# Tuning a nanobody against a tetratricopeptide repeat protein

The starting design is a 124-residue nanobody that sits across a mostly helical surface of a tetratricopeptide repeat protein from Verrucomicrobiota.

Target sequence: MSRRHPLFPGTFVGSGPTVTAVTDFLASRLLILKCVDFKRQFRAACGYAELGMAAESIAELNAIEDEFQHRPEVLQLRLHHLMRKKQWSRALTISRRLCRAAPDASAGFLHAGFCLHQIGRTREAKELLLRGPTALLKEPIYYYNMGCYEVLLGNLKDARVHLQISFKMDSSFRDLAKRDPDLRPLHATL

Starting nanobody: QVQLVESGGGLVQPGGSLRLSCVASGFSSSGAIDPVMGWFRQAPGKEREGLSLIGLLFGGSTSYSDSVKGRFTISRDNAKNTVYLQMNSLKPEDTAVYYCVARVTWGPFTLEYWGQGTQVTVSS

Backbone model:
């Protein structure tokens, strides 16, 4: 096999550190090209999602190199499509992967808990959120969802405490709660 | 408490430029589905008109109404929870109250937040 850089005889004298530097340079160029391709592909997937073209968005996500498939932003976009289609069991699978990819972030835990609740595994949803990262404690939706889970589990006093915290953080949740079927046992006193 | 506070409105001559800012406080989108922020306006006697939206989670995809495409540019600074509207080539028809809006989806629920608005007046 010819050398990667066929050279005049005078240029082959750099076979030591120069050859190593060329190899390192080429490796860095390949990594840069993969990152550029990933960013372009992910941007395209986002564009398709914005246009409501879910199949095309998913196809772009599937074309992304395996080494980027675990990225939180990729998992979040896959989760976006599954949640819009109300495919709770598949969304739970992706949201658990998101929890592993971003263990200190709230998004994976909030979605996994919600999906568990939607498929009738509400005690597991509550336990998942209780073990979640401290970032959850800053989210009004954490307290709102815990309230909904506590209602279903029969813990109406605890549910009310959680809901009041969510309302204090974001009063829009009070209006939402008045229309939420999960919270019907509390509607008279909300 | 979630608040959206607009600034940067005022009086400007036709052909001029303004940059609106919207600072979101108490607002979290990290666990939301398809969170967006953007701008609407309402001229006297007219219906509220959507102008531009920008996504908050992904690559920050933008959209524009035909009435402002090419003249207005939306951008964001996630570190400051701020969204901007750069308005160029302003016309008297752009005179309106400009509202910052944010929308988040949590499971099956959509929550929508509105600022109090900022006046933009384009006149000689």
């Amino acid at each position: 096999m010819s050398r990667r850089h066929p050279l005049f005889p005078g240029t082959f004298v750099g076979s030591g550190p120069t050859v190593t530097a060329v190899t390192d340079f080429l490796a860095s160029r390949l990594l840069i090209l993969k990152c550029v391709d990933f960013k372009r592909q992910f941007r395209a997937a986002c564009g398709y999602a914005e246009l409501g073209m879910a199949a095309e968005s998913i196809a772009e996500l599937n074309a992304i190199e395996d080494e980027f498939q675990h990225r939180p932003e990729v998992l979040q976009l896959r989760l976006h499509h599954l949640m819009r289609k109300k495919q709770w069991s598949r969304a739970l699978t992706i949201s658990r992967r998101l929890c592993r990819a971003a263990p200190d972030a709230s998004a994976g835990f909030l979605h996994a808990g919600f999906c568990l609740h939607q498929i009738g595994r509400t005690r597991e949803a509550k336990e998942l959120l209780l073990r979640g990262p401290t970032a959850l404690l800053k989210e009004p939706i954490y307290y709102y969802n815990m309230g909904c889970y506590e209602v279903l589990l029969g813990n109406l006093k605890d549910a009310r405490v959680h809901l009041q915290i969510s309302f204090k953080m974001d009063s829009s949740f009070r209006d939402l709660a008045k229309r939420d079927p999960d919270l019907r046992p509390l509607h008279a006193t909300l | 408490q979630v608040q959206l506070v607009e600034s940067g409105g005022g009086l400007v001559q036709p052909g001029g430029s303004l940059r609106l800012s919207c600072v979101a406080s108490g607002f979290s989108s990290s666990g939301a589905i398809d969170p967006v922020m953007g701008w609407f306006r309402q001229a006297p006697g007219k219906e509220r008109e959507g102008l531009s939206l920008i996504g908050l989670l992904f690559g920050g995809s933008t959209s524009y109404s035909d009435s402002v495409k090419g003249r207005f540019t939306i951008s964001r600074d996630n570190a400051k929870n701020t969204v901007y509207l750069q308005m160029n080539s302003l016309k008297p028809e752009d005179t309106a109250v400009y509202y910052c809006v944010a929308r988040v989806t949590w499971g099956p629920f959509t929550l929508e937040y509105w600022g109090q608005g900022t006046q933009v007046t384009v006149s000689s």

Residues are numbered sequentially along each chain, not by an antibody scheme. The nanobody's CDR1 loop lies by the target's His80, Met83 and Glu139, while CDR2 meets target Cys46, Glu50 and Leu77. CDR3 reaches from target Phe114 and Ile141 to the stretch between Asp170 and Asp180.

The structures and binding effects here are computed, so treat them as plausible estimates rather than measurements. Each round applies one or more swaps to the template, meaning the best design so far.

## Round 1: F109R

The binder's Phe109, in CDR3, rests against target Leu176 and Asp180. For the F109R variant, the predicted strength of binding grows, and it becomes the template.

Arginine keeps the Leu176 contact, adds target Tyr144, and forms salt bridges with target Asp180 and Asp182. It probably suits this mixed site because its long stem can pack while its positive tip pairs with the acids.

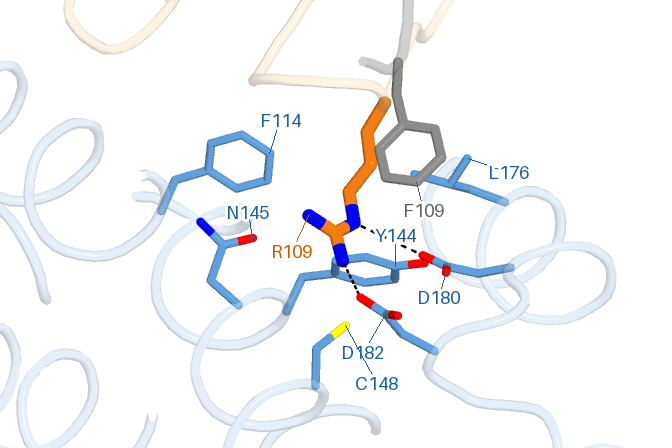
F109R, with the old side chain gray, the new one orange, and target residues including Tyr144, Leu176, Asp180 and Asp182 blue. Only one of the repeated predictions is pictured each time, with dashes for its possible hydrogen bonds; the text follows the consensus of the predictions, so the two can differ.

## Round 2: S28R

In CDR1, Ser28 hydrogen-bonds to target Glu139. The S28R variant's modelled binding is on par with the template's, so serine stays.

Arginine only grazes target Lys138 and Glu139. An opposite charge nearby does not guarantee a salt bridge.

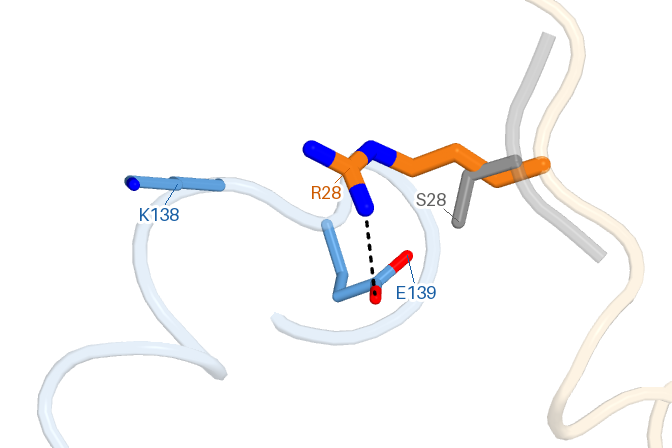
S28R beside target Lys138 and Glu139.

## Round 3: V104G/R109F

CDR3's Val104 has no steady target contact, while Arg109 holds the salt bridges. V104G/R109F is predicted to weaken affinity sharply, and the pair is dropped.

The variant cannot be placed reliably on the target. Restoring phenylalanine presumably gives back the gain from round 1, and glycine may also loosen the loop.

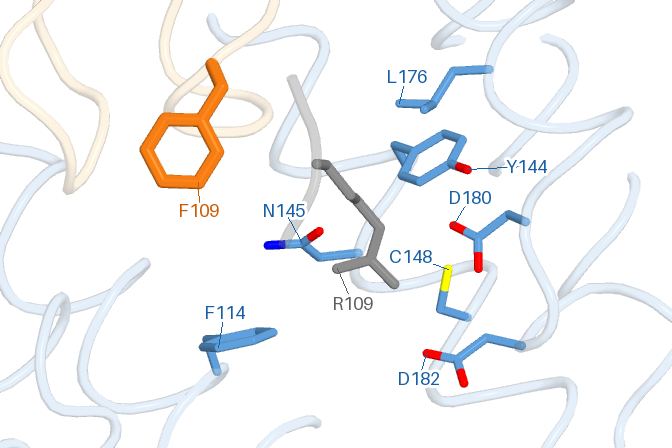
R109F, with the variant laid onto the earlier design's pose, near target Tyr144, Leu176, Asp180 and Asp182.

## Round 4: D34H/W106F

CDR1's Asp34 forms a salt bridge with target Arg84, and CDR3's Trp106 lies against target Ile141 and Phe173. With D34H/W106F in place, computed binding stays level, and the template is unchanged.

Histidine trades the salt bridge for contact with target His80, while phenylalanine keeps Ile141. The swaps could each be neutral, or they could offset one another.

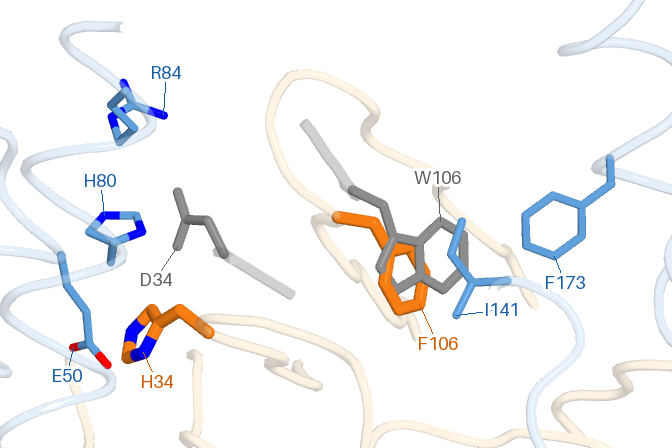
D34H/W106F with target His80, Arg84, Ile141 and Phe173.

## Round 5: L111V

CDR3's Leu111 nestles against target Ser172, Phe173 and Leu176. For the L111V variant, the predicted strength of binding persists, and the swap is not adopted.

Valine reaches only Leu176, which suggests that a smaller hydrophobic side chain is adequate here.

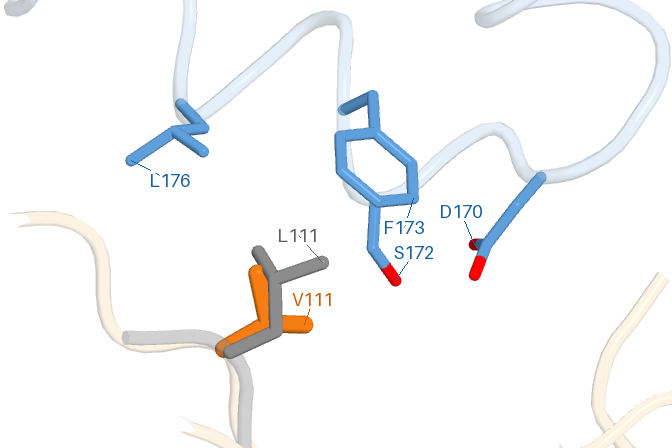
L111V near target Ser172, Phe173 and Leu176.

## Round 6: W106F/L111I

The binder's Trp106 and Leu111 both touch target Phe173, with Ile141 and Leu176 among their respective partners. The W106F/L111I variant's modelled binding is stronger than the template's, and both swaps carry forward.

Phe106 and Ile111 retain those hydrophobic partners. Elsewhere, binder Ile33 gains a backbone hydrogen bond to target His80, and binder Ser61 loses its bonds to target Glu50. A better fit around Phe173 is plausible, but neither swap is tested alone.

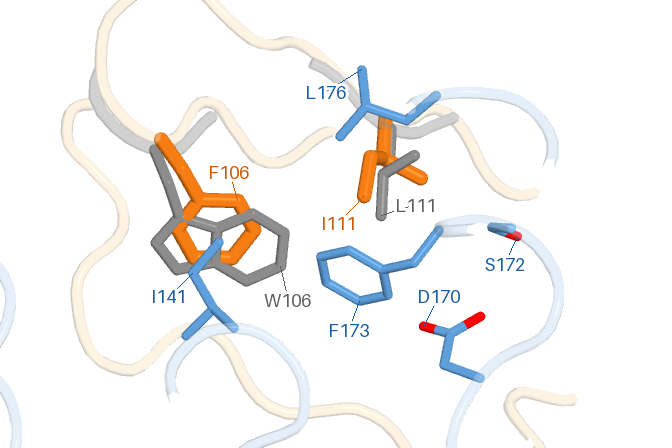
W106F/L111I with target Ile141, Phe173 and Leu176.

## Round 7: I33V

CDR1's Ile33 touches target Met83 and bonds through its backbone to target His80. I33V is expected to leave affinity as is, so isoleucine remains.

Valine keeps Met83 but loses the His80 bond. New backbone bonds from binder Gly59 and Gly60 to target Glu50 may compensate.

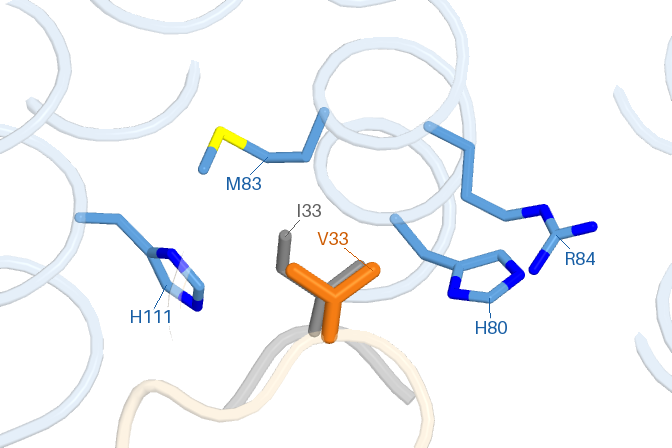
I33V beside target His80, Met83 and Arg84.

## Round 8: Y113N

CDR3's Tyr113 hydrogen-bonds to target Asp170 and lies against both it and Ser172. With Y113N in place, predicted binding falls, and tyrosine is kept.

Asparagine bonds to Ser172 but gives up Asp170. The short amide probably cannot replace the ring's reach and packing surface.

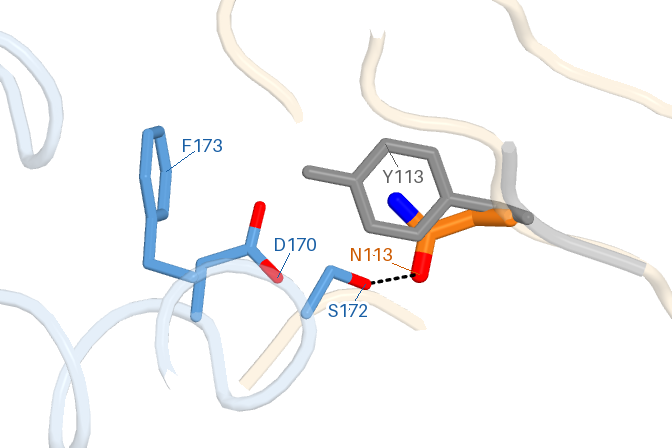
Y113N near target Asp170, Ser172 and Phe173.

## Round 9: I111Q

The binder's Ile111 covers target Phe173 and Leu176. For the I111Q variant, the computed strength of binding shrinks greatly, and the template stands.

Glutamine hydrogen-bonds to target Ser172 but leaves both hydrophobic partners. Since leucine, valine and isoleucine all serve here, the likely requirement is a nonpolar side chain, for which polar bonds are a poor substitute.

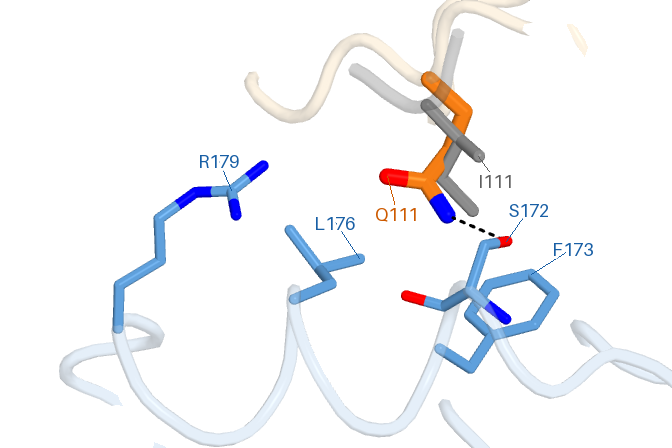
I111Q with target Ser172, Phe173 and Leu176.

## Round 10: A32P/R109E

CDR1's Ala32 brushes target His111, while binder Arg109 pairs with target Asp180 and Asp182. The A32P/R109E variant's predicted binding is far weaker than the template's, and it is set aside.

No dependable bound arrangement emerges. Glutamate would likely be repelled by the aspartates, though proline could also distort CDR1, and this round cannot separate the two.

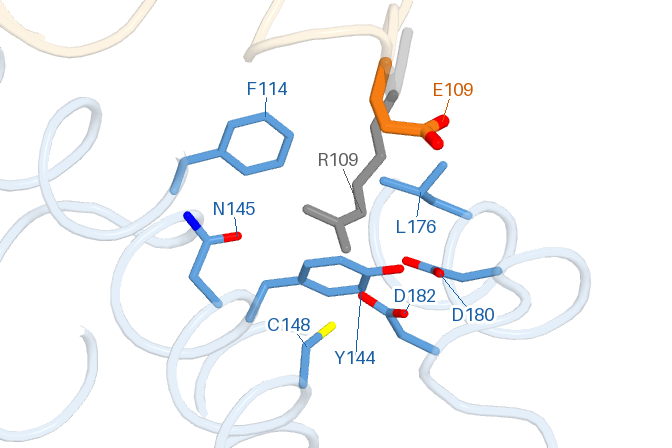
R109E near target Tyr144, Leu176, Asp180 and Asp182.

## Round 11: G107S/T110D

In CDR3, Gly107 lightly touches target Phe114, and Thr110 makes a backbone hydrogen bond to target Arg179. G107S/T110D weakens modelled affinity, so neither swap is kept.

Serine skims target Trp88 and Phe114, and aspartate preserves the Arg179 bond. These contacts do not explain the decline.

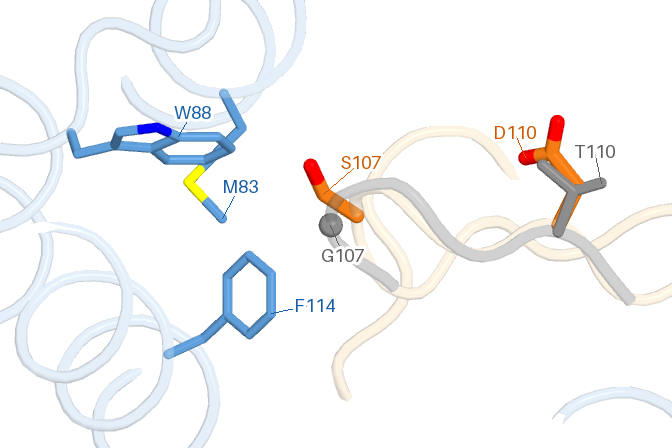
G107S/T110D with target Met83, Trp88 and Phe114.

## Round 12: P108G

CDR3's Pro108 leans on target Phe114. With P108G in place, predicted binding stays level, leaving the template as it was.

Glycine makes only glancing contact with target His111 and Phe114. Meanwhile CDR1 loses hydrogen bonds to target Glu139 and gains others to Gln76 and His111, perhaps an even trade.

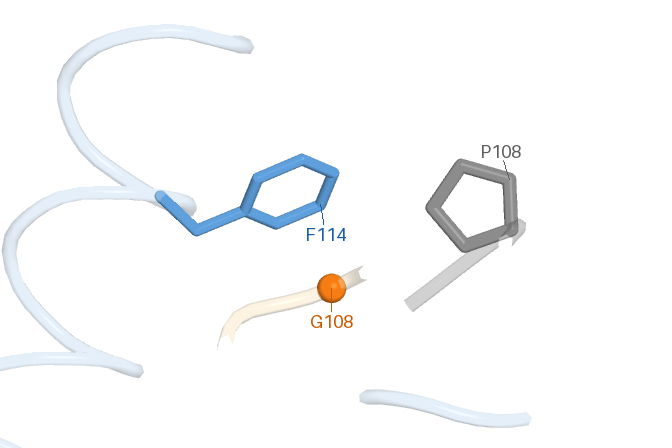
P108G beside target Phe114, with the old binder laid onto the new pose.

## Round 13: P108D

The same proline against target Phe114 now becomes aspartate. For the P108D variant, the predicted strength of binding grows, making it the new template.

Aspartate still rests on Phe114 and forms no salt bridge. Binder Gly59 and Gly60 gain backbone bonds to target Glu50, but those also appear in round 7 without a net benefit, so the cause is unclear.

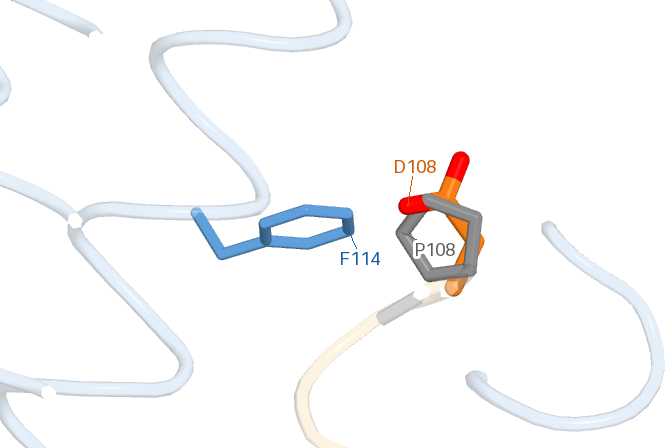
P108D beside target Phe114.

## Round 14: E112R

CDR3's Glu112 makes no lasting contact with the target. The E112R variant's computed binding matches the template's, and glutamate stays.

Arginine finds no partner either, which is probably why reversing the charge matters so little.

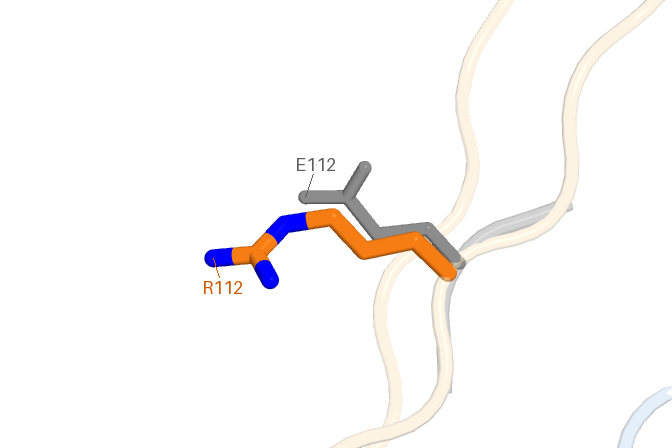
E112R, with no target residue close enough to be drawn.

## Round 15: G31S

CDR1's Gly31 sits just within reach of target Ala107, Leu110 and His111. G31S leaves predicted affinity as is and is not carried forward.

Serine hydrogen-bonds to target Glu139, but binder Ser28 loses its own bond to that residue. One bond appears to replace the other.

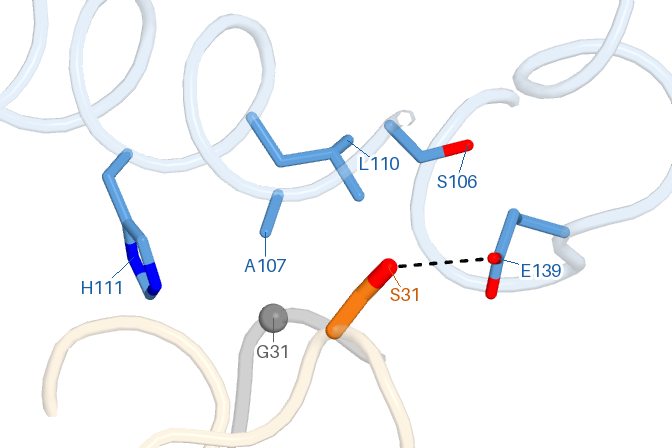
G31S near target Ala107, Leu110, His111 and Glu139.

## Round 16: I33Y

The binder's Ile33 now lies against target Met83 and Arg84, its backbone bonded to His80. With I33Y in place, modelled binding stays level, so the template holds.

Tyrosine preserves all these contacts. The site seems to have room for a ring without rewarding it.

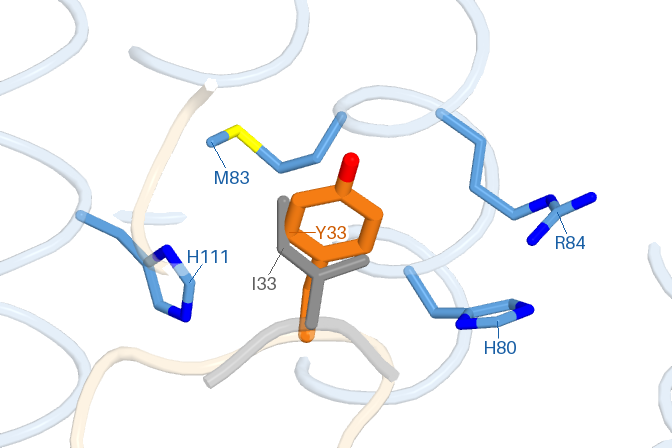
I33Y beside target His80, Met83 and Arg84.

## Round 17: A32K/I33T

In CDR1, Ala32 grazes target His111, and Ile33 covers target Met83 and Arg84. For the A32K/I33T variant, the expected strength of binding shrinks, and the pair is dropped.

Lysine still only grazes His111. Threonine keeps the backbone bond to target His80 but loses the packing. Valine and tyrosine both retain Met83, so losing it is a plausible cause, although lysine may contribute.

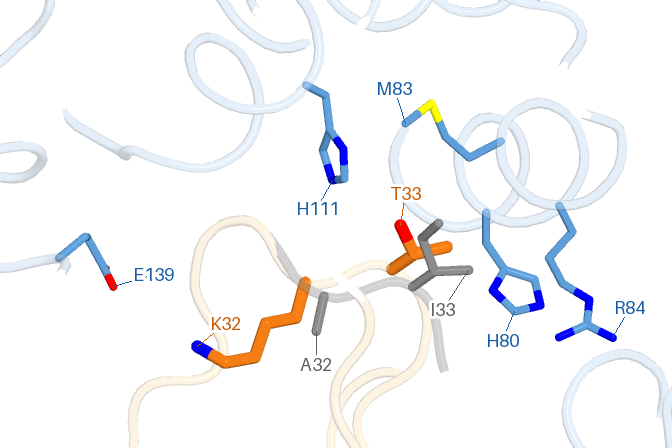
A32K/I33T with target His80, Met83, Arg84 and His111.

## The final design: W106F/P108D/F109R/L111I

The best design of the series combines the swaps from rounds 1, 6 and 13, all in CDR3. Its predicted binding is far stronger than the starting design's, with moderate confidence in the modelled interface.

Final nanobody: QVQLVESGGGLVQPGGSLRLSCVASGFSSSGAIDPVMGWFRQAPGKEREGLSLIGLLFGGSTSYSDSVKGRFTISRDNAKNTVYLQMNSLKPEDTAVYYCVARVTFGDRTIEYWGQGTQVTVSS

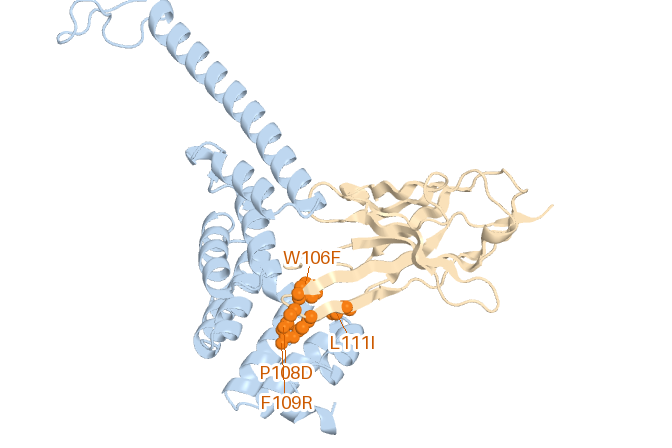
The final complex, with the target pale blue, the binder pale orange, and the side chains changed by W106F/P108D/F109R/L111I as orange spheres.

## What this target wants from a binder

The predictions favor a CDR3 that combines charge pairing with hydrophobic packing. Binder position 109 does best with arginine facing target Asp180 and Asp182. Position 111 calls for a branched nonpolar side chain against target Phe173 and Leu176, and position 113 prefers tyrosine to asparagine beside target Asp170. Phenylalanine at 106 is favored together with isoleucine at 111, and aspartate at 108 helps for reasons the contacts leave open.

CDR1 looks more forgiving. Binder position 33 accepts isoleucine, valine or tyrosine, all of which reach target Met83, and the swaps at 28 and 31 change little.

The predictions argue against a polar residue at 111 or a short amide at 113. They also disfavor V104G/R109F, A32P/R109E, G107S/T110D and A32K/I33T, each judged as a pair. Above all, they favor keeping the arginine's salt bridges and the nearby packing, even where a swap offers a new hydrogen bond in exchange.